# Mutating an antibody Fv against a tRNA methyltransferase

The starting design was an antibody Fv set against tRNA (guanosine(18)-2'-O)-methyltransferase from Bacteria candidate phyla, with its heavy chain making most of the contacts. All structures and outcomes described here were computed, and none was measured in an experiment.

Target sequence: MGTKERKQKIQKIMSARQSGCVVVLEDVSDPHNAAAVIRTAEALGISDVWLIFNEGKSFNPRKVGDKSSSHANKWMRFQKFKSSRECIESLRRDGYEIVATALTTNAESLYSANLKSDKIALFFGNEHSGLSLETIEAADRKISIPMRGMVQSLNISVTAGIVMYEVTRQRMENFDRYMISDVDAKKLTKEFNNE

Starting design: VH: EVQLVESGGGLVQPGGSLRLSCAASGFTKSFKIESWVRQAPGKGLEWVATIFTSTGDAYYLDSVKGRFTISRDSSKNTLYLQMNSLRAEDTAVYYCAPVVLFALKYWGQGTLVTVSS VL: DIQMTQSPSSLSASVGDRVTITCKASQNVGNELAWYQQKPGKAPKTLIYLASNLYTGVPSRFSGSGSGTDFTLTISSLQPEDFATYFCLQAYDIPFTFGQGTKVEIK

Predicted starting complex, target first:
Amino acid sequence: MGTKERKQKIQKIMSARQSGCVVVLEDVSDPHNAAAVIRTAEALGISDVWLIFNEGKSFNPRKVGDKSSSHANKWMRFQKFKSSRECIESLRRDGYEIVATALTTNAESLYSANLKSDKIALFFGNEHSGLSLETIEAADRKISIPMRGMVQSLNISVTAGIVMYEVTRQRMENFDRYMISDVDAKKLTKEFNNE
Amino acid sequence: EVQLVESGGGLVQPGGSLRLSCAASGFTKSFKIESWVRQAPGKGLEWVATIFTSTGDAYYLDSVKGRFTISRDSSKNTLYLQMNSLRAEDTAVYYCAPVVLFALKYWGQGTLVTVSS
Amino acid sequence: DIQMTQSPSSLSASVGDRVTITCKASQNVGNELAWYQQKPGKAPKTLIYLASNLYTGVPSRFSGSGSGTDFTLTISSLQPEDFATYFCLQAYDIPFTFGQGTKVEIK
């Protein structure tokens, strides 16, 4: 893609990016899973992926994945947190509805959940242990994908993809409501053009 | 509900000038891509110009390049089309229409520009 | 520039008929294709965006399909208010371009 075509593409996608949607990865340990989530978020116009490293081990989200998936990282914003509490407090301060993906008995089915909040934060947990109890108890809502087969769970990047798609699908009913602000569009455009 | 109101059309002689305005209301966000589209009497739709508000970059139909200027006043939420050196073939109804999700999603009622001697 | 070719340019149909209008792009536009309805003396009205998504308030008898270069607008059971001219638009690349239009008339 030439420089002129790239510049036009960057400007054009600003009318299609979503505001008020943060994907939060709590203690996701495999960088390949994070890379997959980041690529899916970018493709759906979700600009914000936040990462929580409760146990001190971190990775650089701009460096994860192979060459093809690392191109998506360029079109994303990241924040890292040392604790789930700090992340949750930040989201609450900004007025976000916190939605946990969890297999609790009181989880809403993704098939029927209303996910059209103006500010929604979607939490996905560790590949093996899921979300921390602290996060599940702090969440405003809990959702799950009902299993219809023999497996009890999905890979976290697949789960995140399905949930992000469903949020996007619901938002498409009135997308104007979720367009990014002028300030964000100008800032993202400068960042994407390396300015 | 989103409302777009075009104004500034009228009768003008060839070589003359007009400035069209499009006032937007009922939209809680700002449009990122704004366009003018025209339709000559009895003819199809023709894209005229687009401005990207994130950069201020503007693009034009070849036949109007150098004669028309698209601009936006963000403080007034108003889109403009300055039309200079008007020709008979510029006679049309002019619509403003923002691009949302890769479509000209909303349309005003249009304003008629007639260029004749 | 991307050229959009609609077929047919006009058609005559009766109330209750199934109507199909096609739009072909000269190059791949993904799903960045919209459909508009226009009645005489009126502004265009958005029917479909992103190839297949119905705009708010558009009756379910309208549907859109296709991706890439070949797109279809279908009216499953034509109603009296559907006699109008229909346009496709690609907003994939500048300049944005319309099909020439398809006039749907009473038979």

Numbering is sequential along each chain and follows no antibody scheme. Binder residues are marked heavy or light, and all other residues belong to the target.

The Fv straddled two largely helical stretches of the target. Near the target's N-terminus, heavy F52 lay against Q11 and K12, heavy F102 against K12 and A16, and light E32 formed a salt bridge with K12. Toward the C-terminus, heavy K32 paired with D182, while heavy K105 and heavy Y106 met D176. Heavy L101 spanned both stretches, touching A16, M172 and F175.

Each variant was built on the incumbent, the best design so far, and compared with it.

## 1. Heavy F27K/F52L/Y59T and light Y49A

These mutations were predicted to be strongly deleterious. They removed aromatic rings that had rested on the target: heavy F27 on D176 and M179, heavy F52 on Q11 and K12, heavy Y59 on Q8, and light Y49 on M172. The variant could not be placed reliably, and no single loss could be blamed.

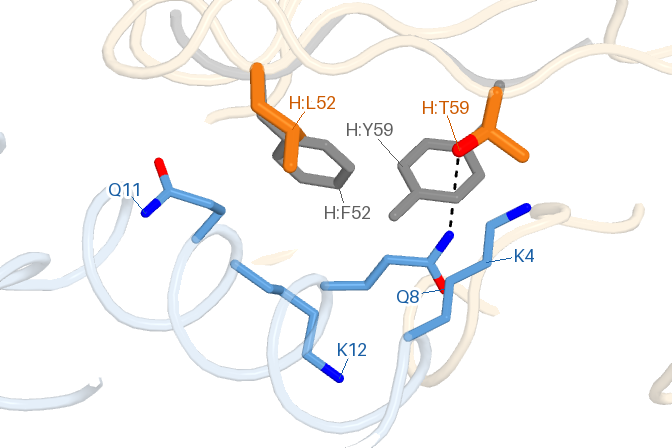
Heavy F52L/Y59T near target K4, Q8, Q11 and K12, with old side chains in gray, new ones in orange and target residues in blue. Dashes in these pictures mark polar contacts in a single prediction; some don't hold up in repeat predictions, and the text doesn't count them.

## 2. Heavy F52L/V99A

This pair was predicted to weaken binding. Heavy L52 kept Q11 but exchanged K12 for K7, and heavy A99 gave up a glancing contact with S15. The salt bridge between heavy K32 and D182 also disappeared, suggesting that the smaller side chains let the interface shift.

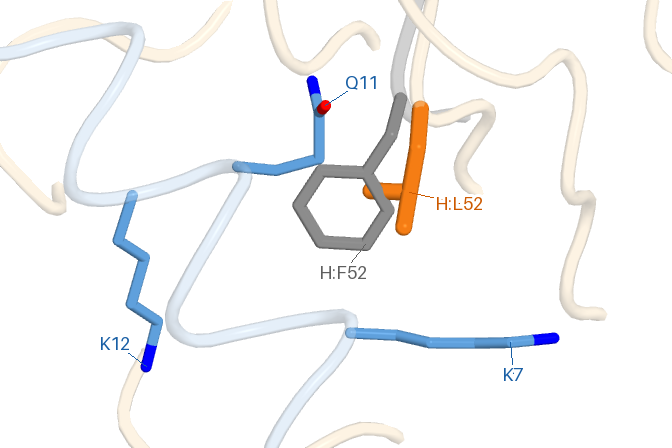
Heavy F52L beside target K7, Q11 and K12.

## 3. Heavy Y59L/L101W/Y106N and light T56K

The prediction was for much weaker binding. No trustworthy pose emerged, leaving only the old contacts as clues. Tryptophan may have been too bulky for the space heavy L101 filled among A16, M172 and F175, and replacing heavy Y106 removed a hydrogen-bond partner of D176.

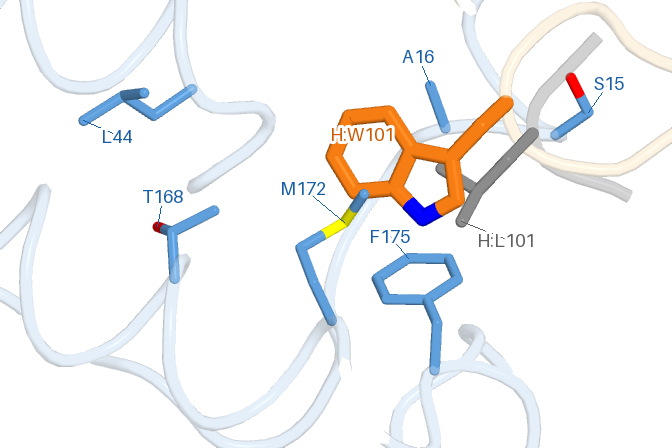
Heavy L101W among target S15, A16, M172 and F175.

## 4. Heavy K29R/S54I

These mutations were predicted to be beneficial, and the variant became the incumbent. Heavy R29 still lay against M179 and added hydrogen bonds to S19 and the backbone of R177 and M179, as arginine's broad guanidinium group allows. Heavy I54 traded serine's hydrogen bond with T189 for packing along D182, A185 and K186. Even charged helical surfaces expose carbon atoms that a nonpolar side chain can cover. Either mutation could have supplied the gain.

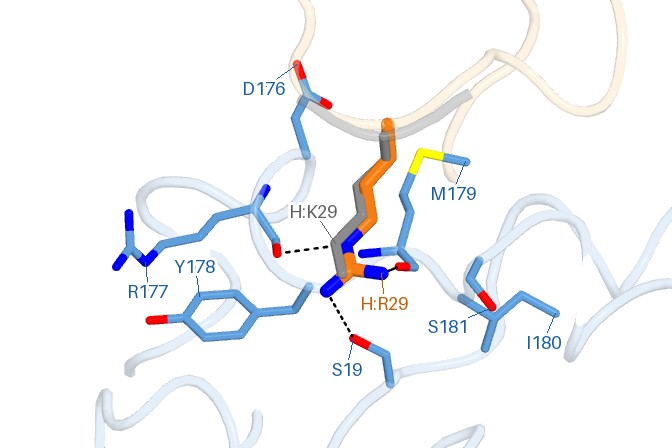
Heavy K29R near target S19, R177 and M179.

## 5. Heavy I54R/Y106P

Together, these were predicted to be deleterious. Heavy R54 touched the same residues as the isoleucine had, whereas heavy P106 lost both the hydrogen bond and the packing with D176. That made the proline, which also constrains the backbone, the likelier cause.

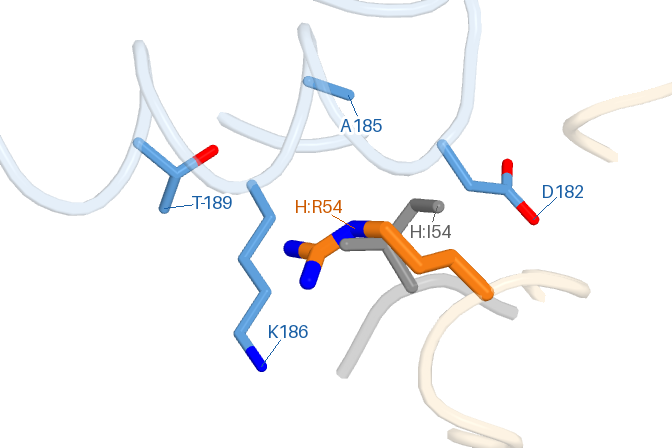
Heavy I54R alongside target D182, A185, K186 and T189.

## 6. Heavy I33M/V100I and light E32Q

This combination was predicted to strengthen binding and was carried forward. Heavy M33 kept K12 and reached Q11 in place of S15, while heavy I100 presented a larger side chain to the same F175 and M179. Light Q32 replaced the salt bridge to K12 with a hydrogen bond. Nearby, heavy F52 moved from K12 to M14, and heavy Y59 gained a hydrogen bond to Q11. A closer fit may have outweighed the lost charge pair.

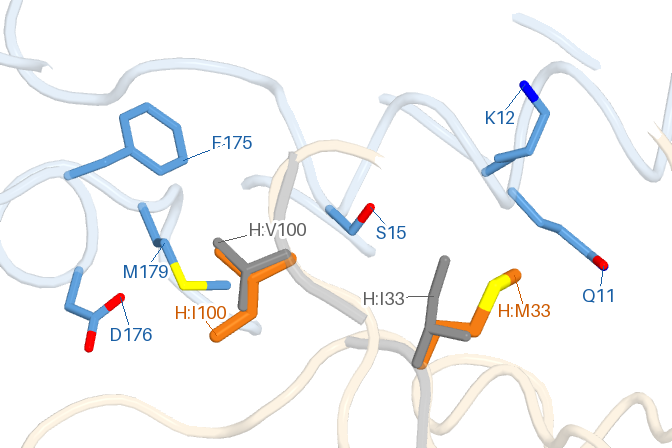
Heavy I33M/V100I with target Q11, K12, F175 and M179.

## 7. Heavy T28S/E34M and light L33F/N53V

The predicted effect was beneficial, and all four mutations entered the incumbent. Only heavy S28 made a new direct contact, a hydrogen bond to the backbone of D176. Heavy M34 and light F33 had no lasting target contact, and light V53 merely grazed M172. Elsewhere, the backbone of heavy V99 bonded to S15 and light Y92 settled against K9, while heavy F27 left D176 and M179. An indirect effect on loop shape was possible, but the contacts did not identify the cause.

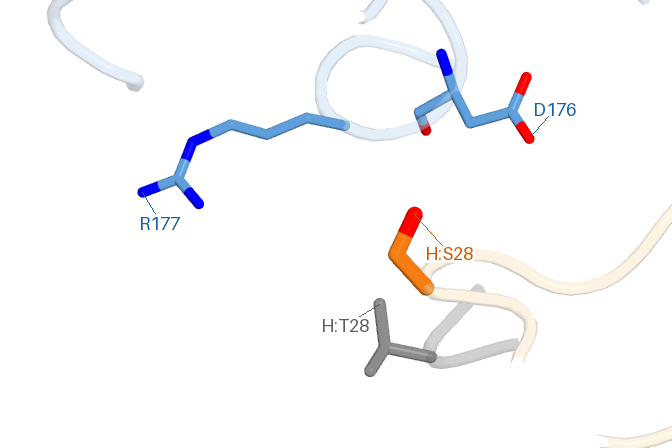
Heavy T28S next to target D176 and R177.

## 8. Heavy F102D and light Y49A/Y92F/D93T

Binding was predicted to weaken sharply. Heavy D102 formed a salt bridge with K12 but gave up the ring's packing across K12, I13 and A16. Light A49 no longer reached M172, and light T93 lost a salt bridge to K9, although light F92 kept a backbone bond to K12. The new charge pair apparently could not repay these losses.

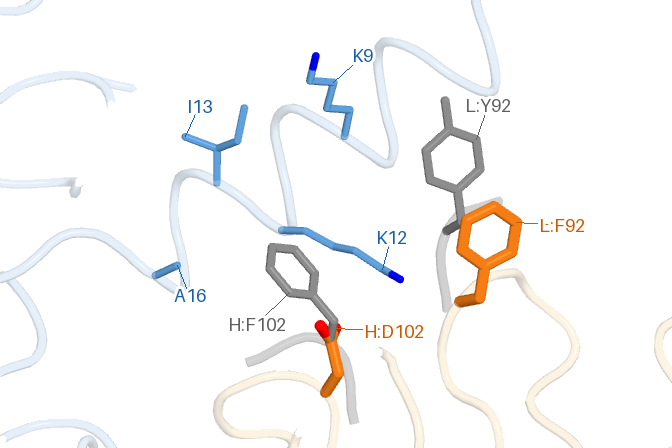
Heavy F102D and light Y92F near target K9, K12, I13 and A16.

## 9. Heavy I54Q and light T56L/F96Y

This set was predicted to be deleterious. Heavy Q54 retained its packing and added a hydrogen bond to D182, while light Y96 swapped contact with K12 for a hydrogen bond to Q8. Light L56 stayed peripheral. Polar groups must shed water to enter an interface, and the new bonds may not have covered that cost.

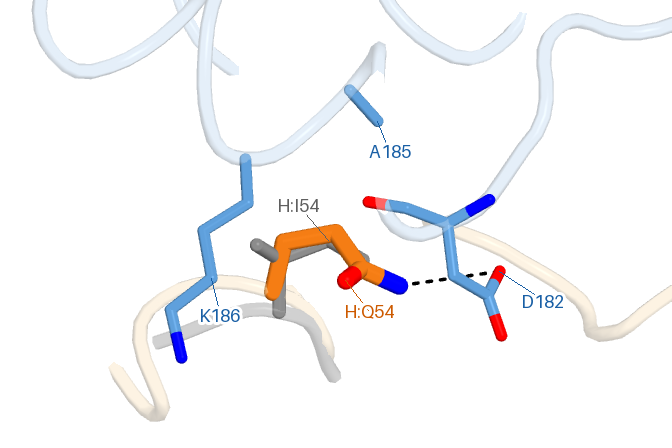
Heavy I54Q beside target D182, A185 and K186.

## 10. Heavy R29E/D57N/I100M/F102D

These changes were predicted to weaken binding greatly. The variant had no dependable placement on the target. In the incumbent, heavy R29 had bonded to the M179 backbone, heavy D57 had paired with K7, and heavy F102 had covered I13 and A16. Losing those side chains, and bringing glutamate toward an acidic region, plausibly contributed.

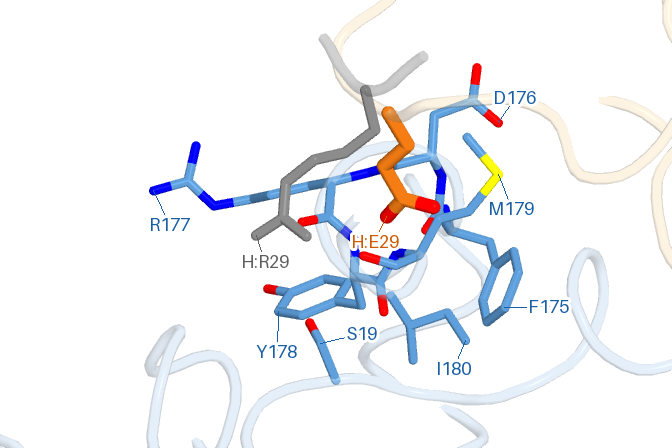
Heavy R29E, with the variant overlaid on the earlier design's pose, near target S19, D176, R177 and M179.

## 11. Heavy F31P/K105L and light Y55R/A91S

Overall, these mutations were predicted to be neutral, and the incumbent stayed. Heavy L105 lost the salt bridge to D176, and light S91 lost a backbone bond to K12. The contacts gained in variant 7 also vanished, while heavy F102 gained a backbone bond to S15. The lost interactions were perhaps dispensable, or else offset by other changes.

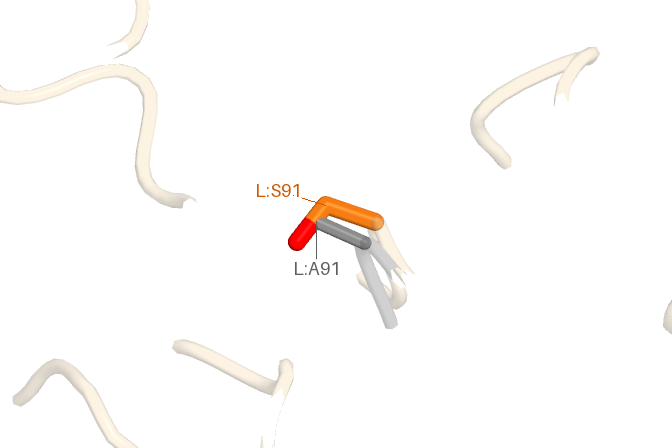
Light A91S, with no target residue near enough to be drawn.

## 12. Heavy I54E/I100V

A strongly deleterious effect was predicted for this pair. Heavy E54 put a negative charge beside D182 and lost contact with A185 and K186. Heavy V100, a return to the starting residue, still touched F175 and M179. Charge repulsion was therefore the more persuasive explanation, though it was not tested alone.

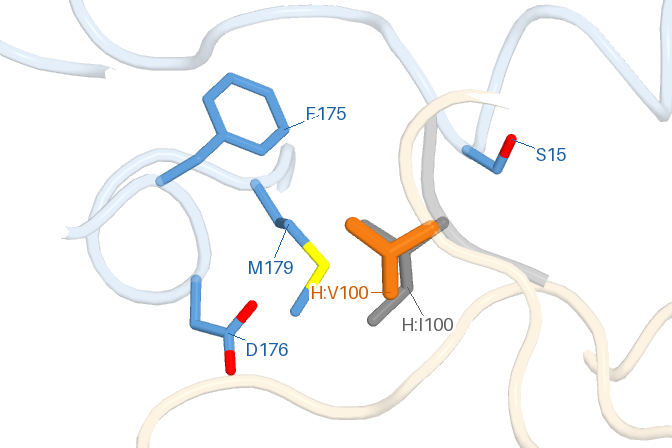
Heavy I100V with target S15, F175, D176 and M179.

## 13. Heavy L101I and light L50H/I94M

Here the mutations were predicted to weaken binding. Heavy I101 kept its backbone bond to S15 and its contacts with M172 and F175, but lost A16. Light H50 gave up a faint contact with M172, and light M94 stayed on Q8. Isoleucine branches closer to the backbone than leucine and may have fitted this patch less well.

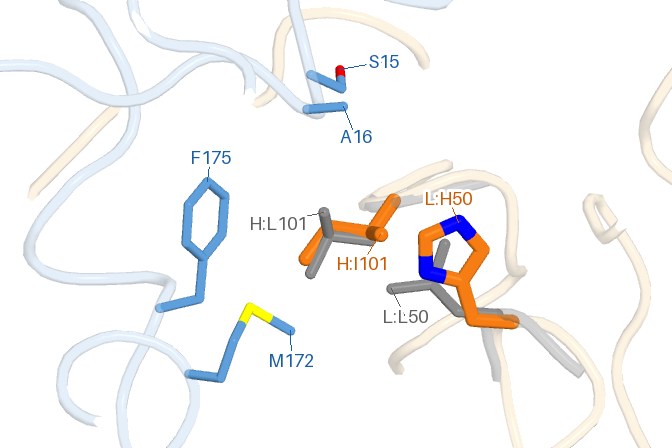
Heavy L101I and light L50H near target S15, A16, M172 and F175.

## 14. Heavy K32Q/F52Q/L101V

This trio was predicted to be strongly deleterious. Heavy Q32 kept a hydrogen bond to the I180 backbone but lost lysine's salt bridge with D182 and its broad packing, including M14 and A185. Heavy Q52 lost M14 and T189, and heavy V101 fell short of M172. The damage was probably shared, since all three sites lost contacts.

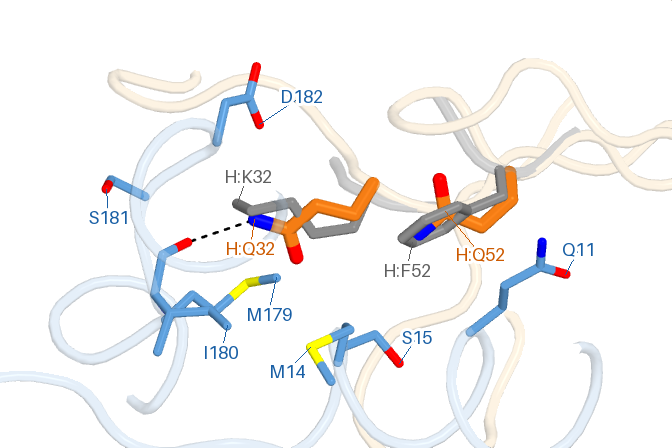
Heavy K32Q/F52Q with target Q11, M14, I180 and D182.

## The final design and what the target wants

Variant 7 was the best overall, predicted to be far better than the start. It carried heavy T28S/K29R/I33M/E34M/S54I/V100I and light E32Q/L33F/N53V, and its interface was modelled with confidence.

Final design: VH: EVQLVESGGGLVQPGGSLRLSCAASGFSRSFKMMSWVRQAPGKGLEWVATIFTITGDAYYLDSVKGRFTISRDSSKNTLYLQMNSLRAEDTAVYYCAPVILFALKYWGQGTLVTVSS VL: DIQMTQSPSSLSASVGDRVTITCKASQNVGNQFAWYQQKPGKAPKTLIYLASVLYTGVPSRFSGSGSGTDFTLTISSLQPEDFATYFCLQAYDIPFTFGQGTKVEIK

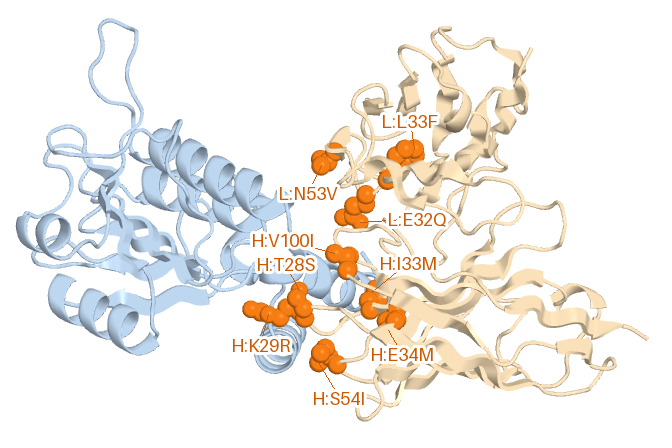
The whole final complex, with the target in pale blue, the binder in pale orange and side chains that differ from the start as orange spheres.

Because mutations always came in groups, preferences at single positions remain inferences. The predictions favored a nonpolar centre in CDR-H3: heavy I100 against F175 and M179, heavy L101 among A16, M172 and F175, and aromatic heavy F102 over K12, I13 and A16.

On the C-terminal side, they favored long, positive side chains, with heavy K32 pairing with D182 and heavy R29 bonding to the M179 backbone. Nonpolar heavy I54 suited the helix around A185, and heavy Y106 supplied both a ring and a hydrogen bond to D176. On the N-terminal side, they favored aromatic heavy F52 and heavy Y59 around Q11, and acidic heavy D57 and light D93 opposite K7 and K9.

The predictions argued against an acid at heavy 54 or heavy 102, against reshaping heavy L101, and against stripping aromatic rings from the centre of the interface. They did not favor new hydrogen bonds or salt bridges gained by making its nonpolar side chains polar.